# A helical minibinder against the Ecm29 N-terminal domain protein

The starting design was a 74-residue minibinder whose two helices lay against a largely helical surface of its target, the proteasome component Ecm29 N-terminal domain-containing protein from Plectus sambesii. All structures and binding outcomes here are computed predictions, with no experimental measurements behind them.

Target sequence: MSSSLTLDAEQVERNFLRLASAETPKQLEAFVLKNLVNCIDLASNANENVKTQGVELLTHLNKRLKGNEDVQLPVEQILANFQNYSSGSLSSNFAMIYIKMGYGRLGMNDQLRLLPKLLESSKGKPRRQQNELFAVSAPVFYELAGRKPVEWPALNLNKDDALRAQVLSFFADILLIPPSGAAEHAGNESTTVPSGMSKEGFDRVRTLSVNKDE

Starting binder: GKTREEILEIMEEINEEAKEVFRQVSEVEKKMEKDPDDKENNKRILELIYELIRLYIRFGKAYKELIEVLREEN

Predicted structure:
């Protein structure tokens, strides 16, 4: 076994021990800010045992993070690596979970600062992940609605035809749903997608029902 | 509070406003194809996307109210 594979196995074990020792929210935050990006990378490790243990570690971490909503995540670093993960990989899927969680926990100024990078990271992603990225940015979009265009971050939507088309499609899927279709969805306890509504539109409407006020 | 019918009327208004915004987006995009560096068209397309953002938020609020009304009817 190569020394590289041995080092990765040792890193996984060390991270389990560090996570177990992180008993307070502050300790959990210090762990996450330092180690989360490396843990996400382990989900793509060539060694199947390291990969499996990495996924187990992330699963435990997800539960801890959901219970500790004040813990900050290293969103900018995750976004940087997210661009390089293979579409559909475990690392890509886990990165998406932590981007959604972490971006939502940022203060508005940091959300505004990172919005261009968040939108840029949607390029080349499956439609579901594109929609999730646009949806998680909803409070930031609401803040922009109250500002003059000169104050908007450099979103490059006027010059990037592909990104603009993706953003416009997101809004079309939601805003052009006939009101009868939206009412049927809202009153239906079933998860069946109503006639005339796209799957993506249905998922976005469900997300809106849990969005916090501005 | 608002009735189910009042909320659905608000959602119809949002839908009609969105249709008009998308019509204007189409017109501006045609102009941008002819002159990609025109600053007025570039500003206008961002303003239209900004309006879609406002409509999206209004829609979310109306939808949340609709869910609440329908739950109370049960």

On the binder's first helix, F22 rested on a hydrophobic patch formed by target L168, F171, A172 and L176, while N15 hydrogen-bonded to the target backbone and E29 paired with target R164. The second helix ran from target N158, past W152 and F171, to A186. Each mutant was made from, and compared with, the best design so far, called the parent. All replacements were in the binder.

## Along the target's helical face

The first mutant was K43A/R54Q. Binder K43 had no lasting target contact, while R54 leaned on target A145 and hydrogen-bonded to its backbone. Predicted binding held steady versus the parent, which was kept. Q54 preserved the hydrogen bond but lost the packing, suggesting that the arginine's extra reach and charge added little.

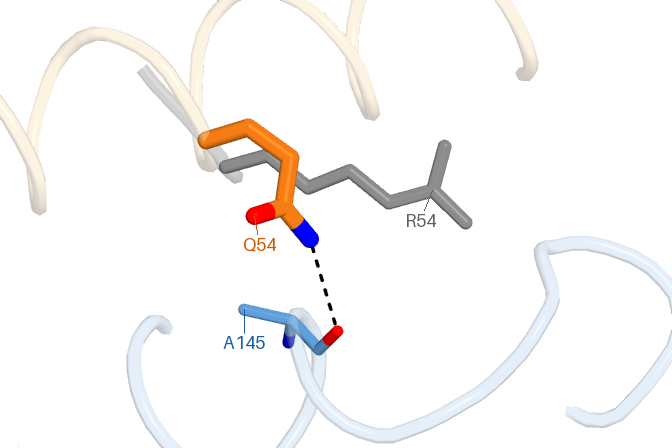
R54Q is shown beside target A145, with the old side chain in gray, the new one in orange and the target in blue. Dashes in these pictures mark polar contacts in a single prediction; the text counts only contacts that most of the models share.

Two replacements came next: E12Y/F59Y. Binder E12 had touched target P179, and F59 had lain against I174, L175 and L208. The outcome for predicted binding was no change, and neither was adopted. Y12 still met P179, and Y59 kept I174 and L175 while losing L208, so the tyrosines apparently did much the same jobs.

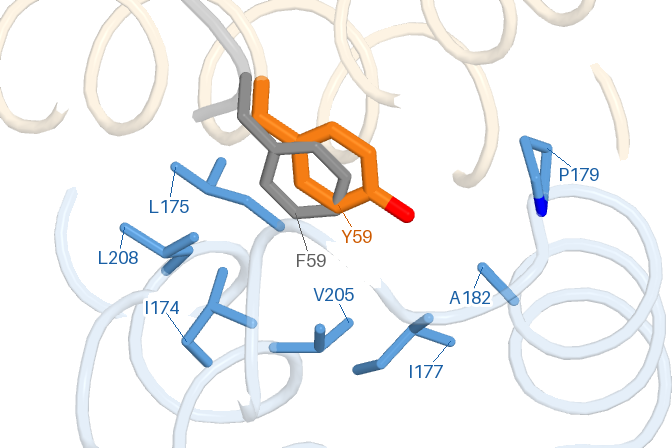
F59Y is shown among target residues including I174, L175 and L208.

In L52N/Y63D, the old leucine had touched target F171, and the old tyrosine had hydrogen-bonded to target H185 while resting on A186, V205 and S209. This mutant was predicted to bind less strongly than the parent and was dropped. The binder shifted, D63 bonded to target S198 instead, and binder Y56 and F59 lost target L208. Placing a polar asparagine against F171 or removing the tyrosine ring could each explain the decline.

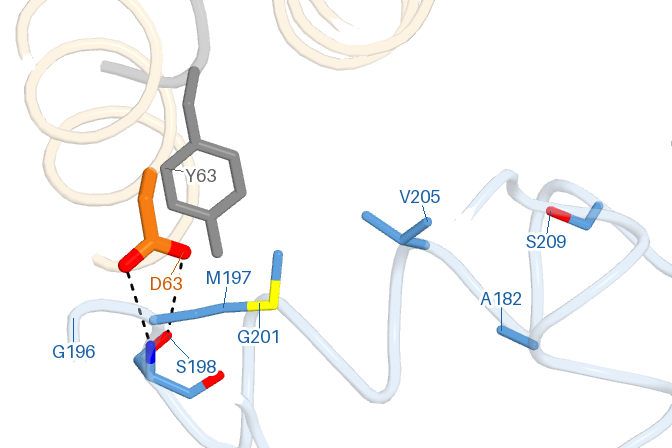
Y63D is shown with target residues including S198, V205 and S209.

## Around target W152 and R164

Y50K/I57V/F59H altered three sites on the second helix. Y50 had covered target A145 and W152, I57 had met Y142, and F59 had touched I174, L175 and L208. Predicted binding improved, and this mutant became the parent. K50 hydrogen-bonded to the backbone of target R147 and lay along P149 and W152, while V57 kept Y142 and H59 kept I174 and L175. Lysine's nonpolar stem and polar tip plausibly suited that loop, although no replacement was tested alone.

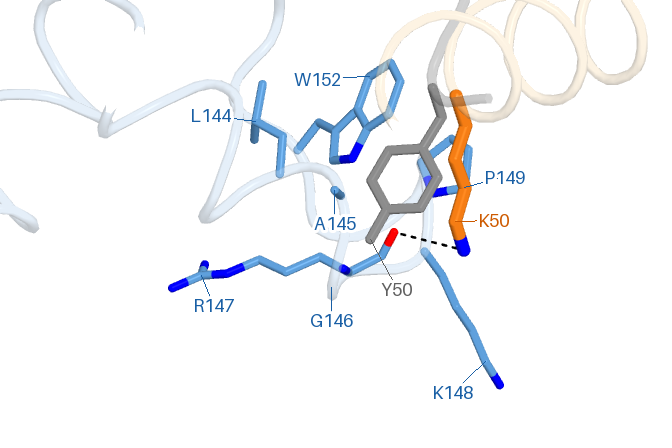
Y50K is shown with target residues including A145, R147, P149 and W152.

The new parent then received I45E/K50V. Binder I45 had rested on target N158 and R164, and K50 had held the loop at R147. The predicted outcome was a decline, so the parent stayed. E45 formed a salt bridge with R164 but lost N158, and V50 touched A145 and W152 without the backbone bond. Binder L46 also lost target P149, L157 and N158. The new charge pair apparently could not offset these losses.

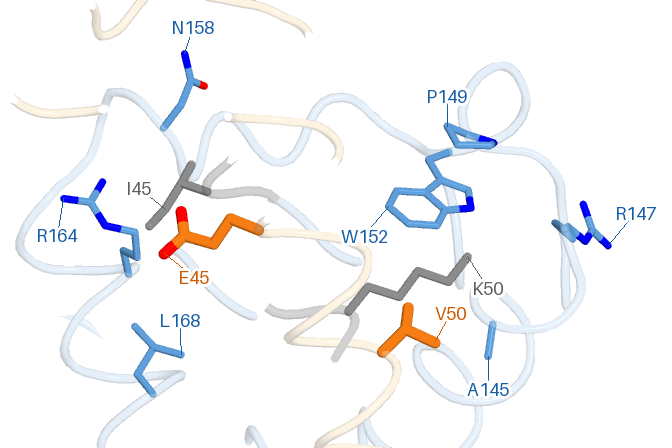
K50V and I45E are shown with target residues including R147, W152, N158 and R164.

I14L/F22M/I45Q reached into both helices. I14 had only grazed target L175, F22 had spanned L168, F171, A172 and L176, and I45 had met N158 and R164. In the prediction, this mutant seemed to bind far less strongly than the parent, and it was discarded. L14 made no lasting contact, M22 kept only A172, and Q45 kept only R164. Binder M32 and L46 also came away from target N158. Losing the broad aromatic ring probably hurt, though looser packing around position 45 may have contributed.

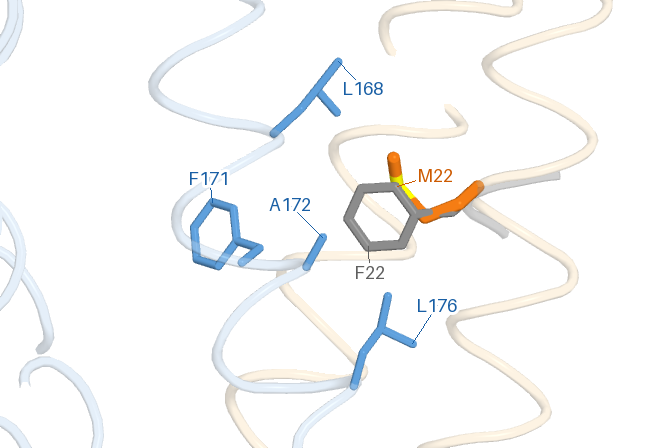
F22M is shown with target L168, F171, A172 and L176.

K50Q/I53M changed neighbors one helical turn apart. K50 had bonded to target R147, and I53 had touched F141, A145, W152 and F171. Computed binding improved over the parent, and both replacements were carried forward. Q50 hydrogen-bonded to the backbones of target L144, A145 and R147 while still lying against P149 and W152. M53 kept the isoleucine's partners and added L144. An amide can both donate and accept hydrogen bonds, and methionine can bend into an uneven pocket, so either or both may have helped.

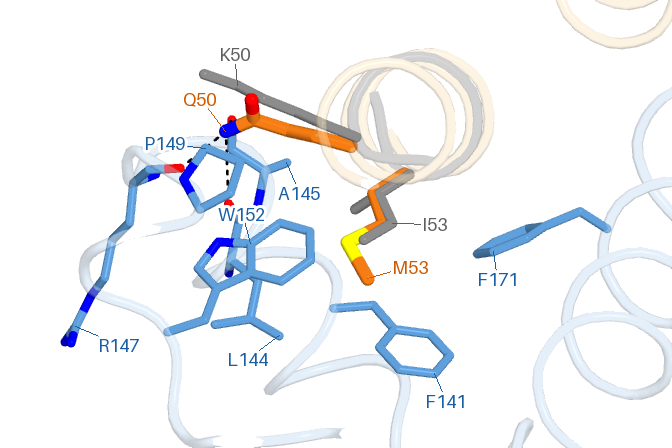
K50Q and I53M are shown with target residues including F141, L144, A145, R147 and W152.

## The rim and the hydrophobic center

Three replacements followed: E12A/V25I/E47Q. Binder E12 had met target P179, V25 had touched L168, and E47 had just brushed P149. The result for predicted binding was no change, and the parent was retained. A12 scarcely reached P179, I25 stayed on L168, and Q47 remained marginal. These positions seemed to tolerate modest changes in size or charge.

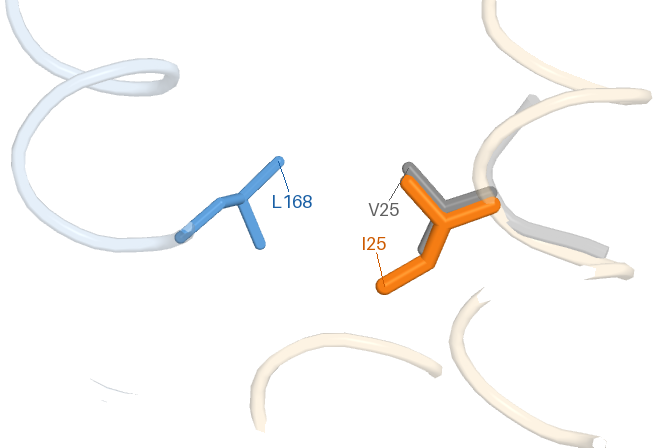
V25I is shown beside target L168.

In L46M/E47Q/L52F, the outgoing L46 had touched target P149, L157 and N158, E47 had skimmed P149, and L52 had rested on F171. The mutant was predicted to bind about as strongly as the parent and was not kept. M46 added target W152, F52 added L168, and Q47 made no consistent contact. Binder V25 meanwhile lost L168, so the new side chains may have redistributed packing more than they improved it.

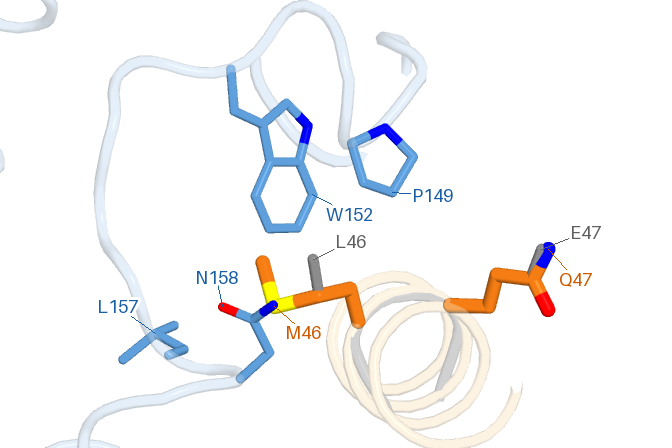
L46M and E47Q are shown near target P149, W152, L157 and N158, with the old binder laid onto the new pose.

L66W/E68V lay toward the binder's C terminus, where L66 had touched target A183 and A186 and E68 had no regular partner. Modelled binding held steady, leaving the parent in place. Neither W66 nor V68 settled against the target, which suggested that the leucine's contacts had been worth little.

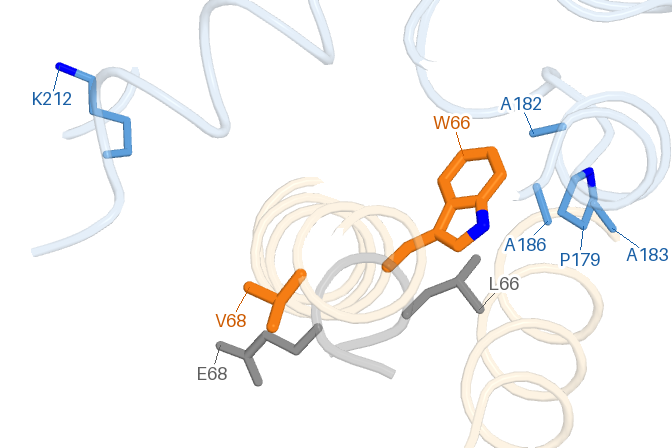
L66W and E68V are shown with target residues including A183 and A186.

The binder next received V25I/L46V/M53E. V25 had met target L168, L46 had touched P149, L157 and N158, and M53 had nestled among F141, L144, A145, W152 and F171. The predicted outcome was a large decline, and the mutant was rejected. E53 kept only F141 and F171, V46 hardly reached the target, and binder Q50 lost its packing against P149 and W152. I25 stayed on L168 and had been tolerated earlier. The likelier causes were therefore a charge in a hydrophobic pocket, the shorter side chain at 46, or both.

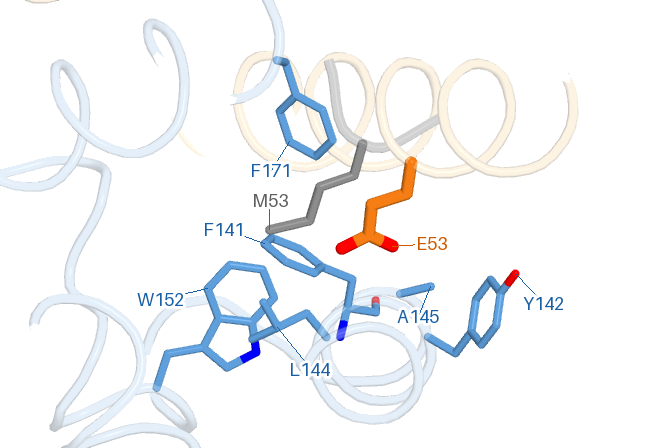
M53E is shown with target residues including F141, L144, W152 and F171.

E47D/L52V shortened two side chains, of which E47 had grazed target P149 and L52 had leaned on F171. This mutant appeared, by prediction, to bind more strongly than the parent and took its place. D47 still only grazed P149, and V52 still met F171. Elsewhere some contacts disappeared, including the bond from binder Q50 to target L144. The contacts did not explain the gain.

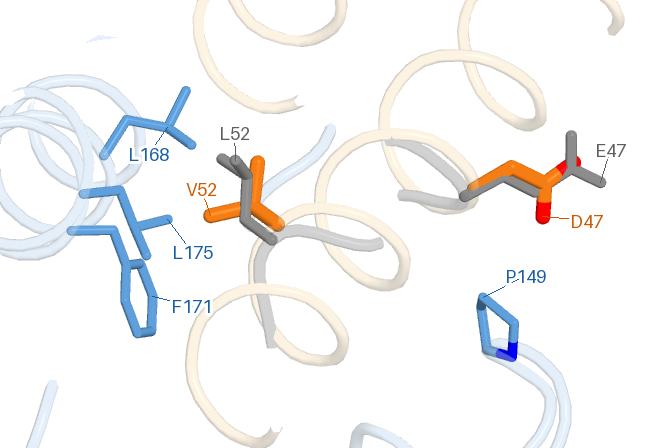
L52V and E47D are shown with target P149, L168, F171 and L175.

## The ends of the interface and the pocket between them

N42Y/I45L/K64Y touched both ends of the second helix. N42 had met target N158, I45 had met N158 and R164, and K64 had no stable contact in this parent. Predicted binding stayed level, so the parent remained. Y42 and L45 kept the same partners, while Y64 reached target F202 and R206 without evident benefit. Leucine seemed an adequate hydrophobic substitute at 45.

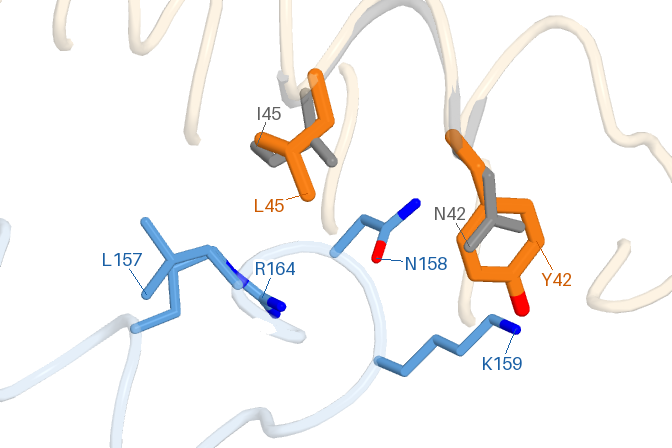
I45L and N42Y are shown with target L157, N158, K159 and R164.

Another pair of replacements was made: K19Q/I67L. Binder K19 had lightly brushed target L176, and I67 had rested on A186. The computed outcome for binding was no change, and neither was carried forward. Q19 and L67 reproduced the old contacts, which probably accounted for the similar result.

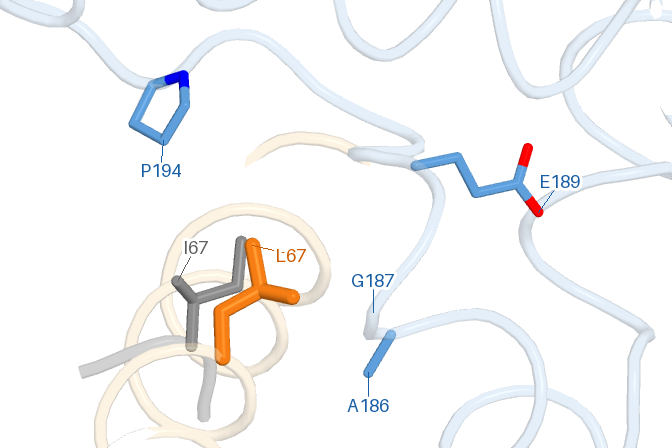
I67L is shown with target A186, G187, E189 and P194.

L46F/M53W introduced two aromatic rings. L46 had lain against target P149, L157 and N158, and M53 had occupied the pocket lined by F141, W152 and F171. The mutant was expected to bind about as strongly as the parent, which stayed. F46 traded L157 for W152, while W53 kept all the methionine's partners and added L157. The pocket seemed to accept more hydrophobic bulk without rewarding it.

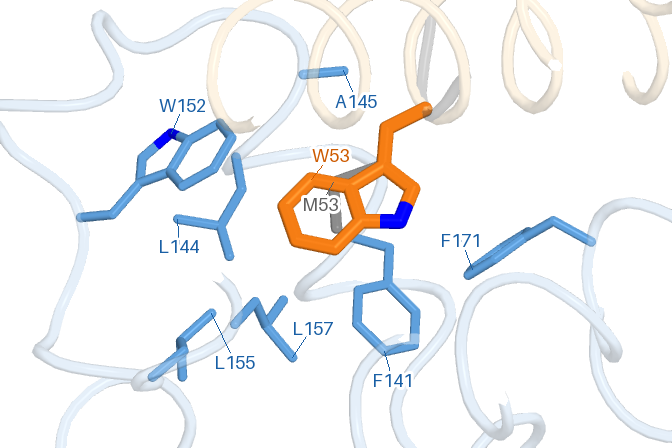
M53W is shown with target residues including F141, W152, L157 and F171.

In E29Q/V57S, the old glutamate had formed a salt bridge with target R164, and the old valine had touched Y142. Predicted binding held steady versus the parent, which was again retained. Q29 hydrogen-bonded to R164 and S57 still met Y142, suggesting that neither the charge at 29 nor a hydrophobic side chain at 57 was essential.

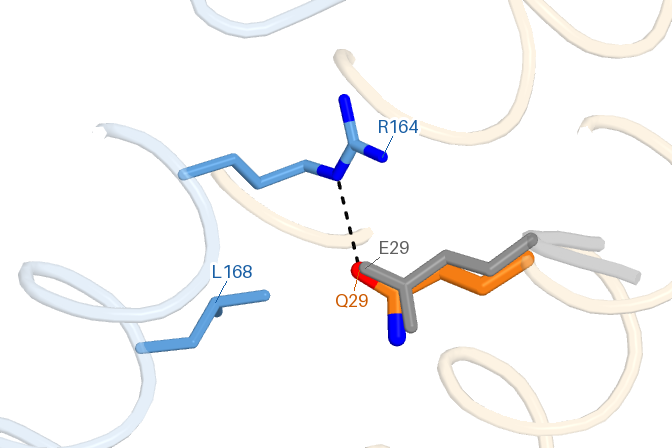
E29Q is shown with target R164 and L168.

## What the target's surface favored

The best design overall was the parent established by E47D/L52V. It differed from the start by E47D/Y50Q/L52V/I53M/I57V/F59H and was predicted to bind far better.

Final binder: GKTREEILEIMEEINEEAKEVFRQVSEVEKKMEKDPDDKENNKRILDLIQEVMRLYVRHGKAYKELIEVLREEN

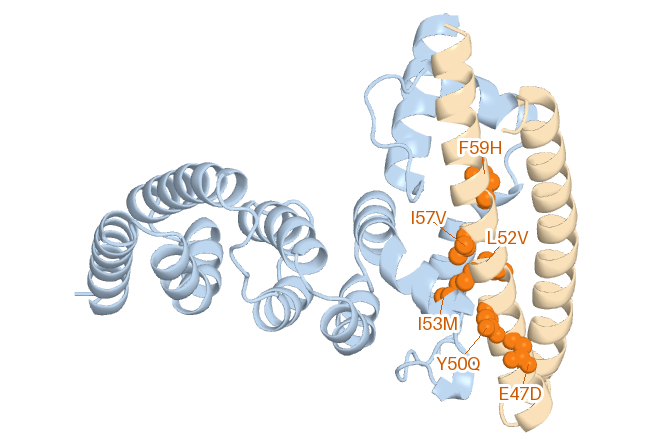
The whole final complex is shown with the target in pale blue, the binder in pale orange and the side chains that differ from the start as orange spheres.

Because replacements always came in groups, preferences at single positions remained inferences. The predictions favored a hydrophobic center, with binder F22 spread across the patch around target F171 and a roomy nonpolar residue such as methionine at 53, between target F141 and W152. They also favored a long polar side chain at 50, such as glutamine, able to bond to the target backbone around R147. Binder N15 and Y56 supplied further backbone bonds and aromatic packing, respectively, but were never varied.

Around that center, the predictions favored isoleucine or leucine at binder position 45 and a hydrophobic residue at least as long as leucine at 46, while valine sufficed at 52. Positions 12, 29, 57, 64 and 66 appeared permissive, and extra contacts at the rim brought no clear predicted gain. The features to avoid were those found in the mutants with weaker predicted binding: a charge at 53, loss of the ring at 22 or 63, a polar residue at 45 or 52, and valine at 46 or 50.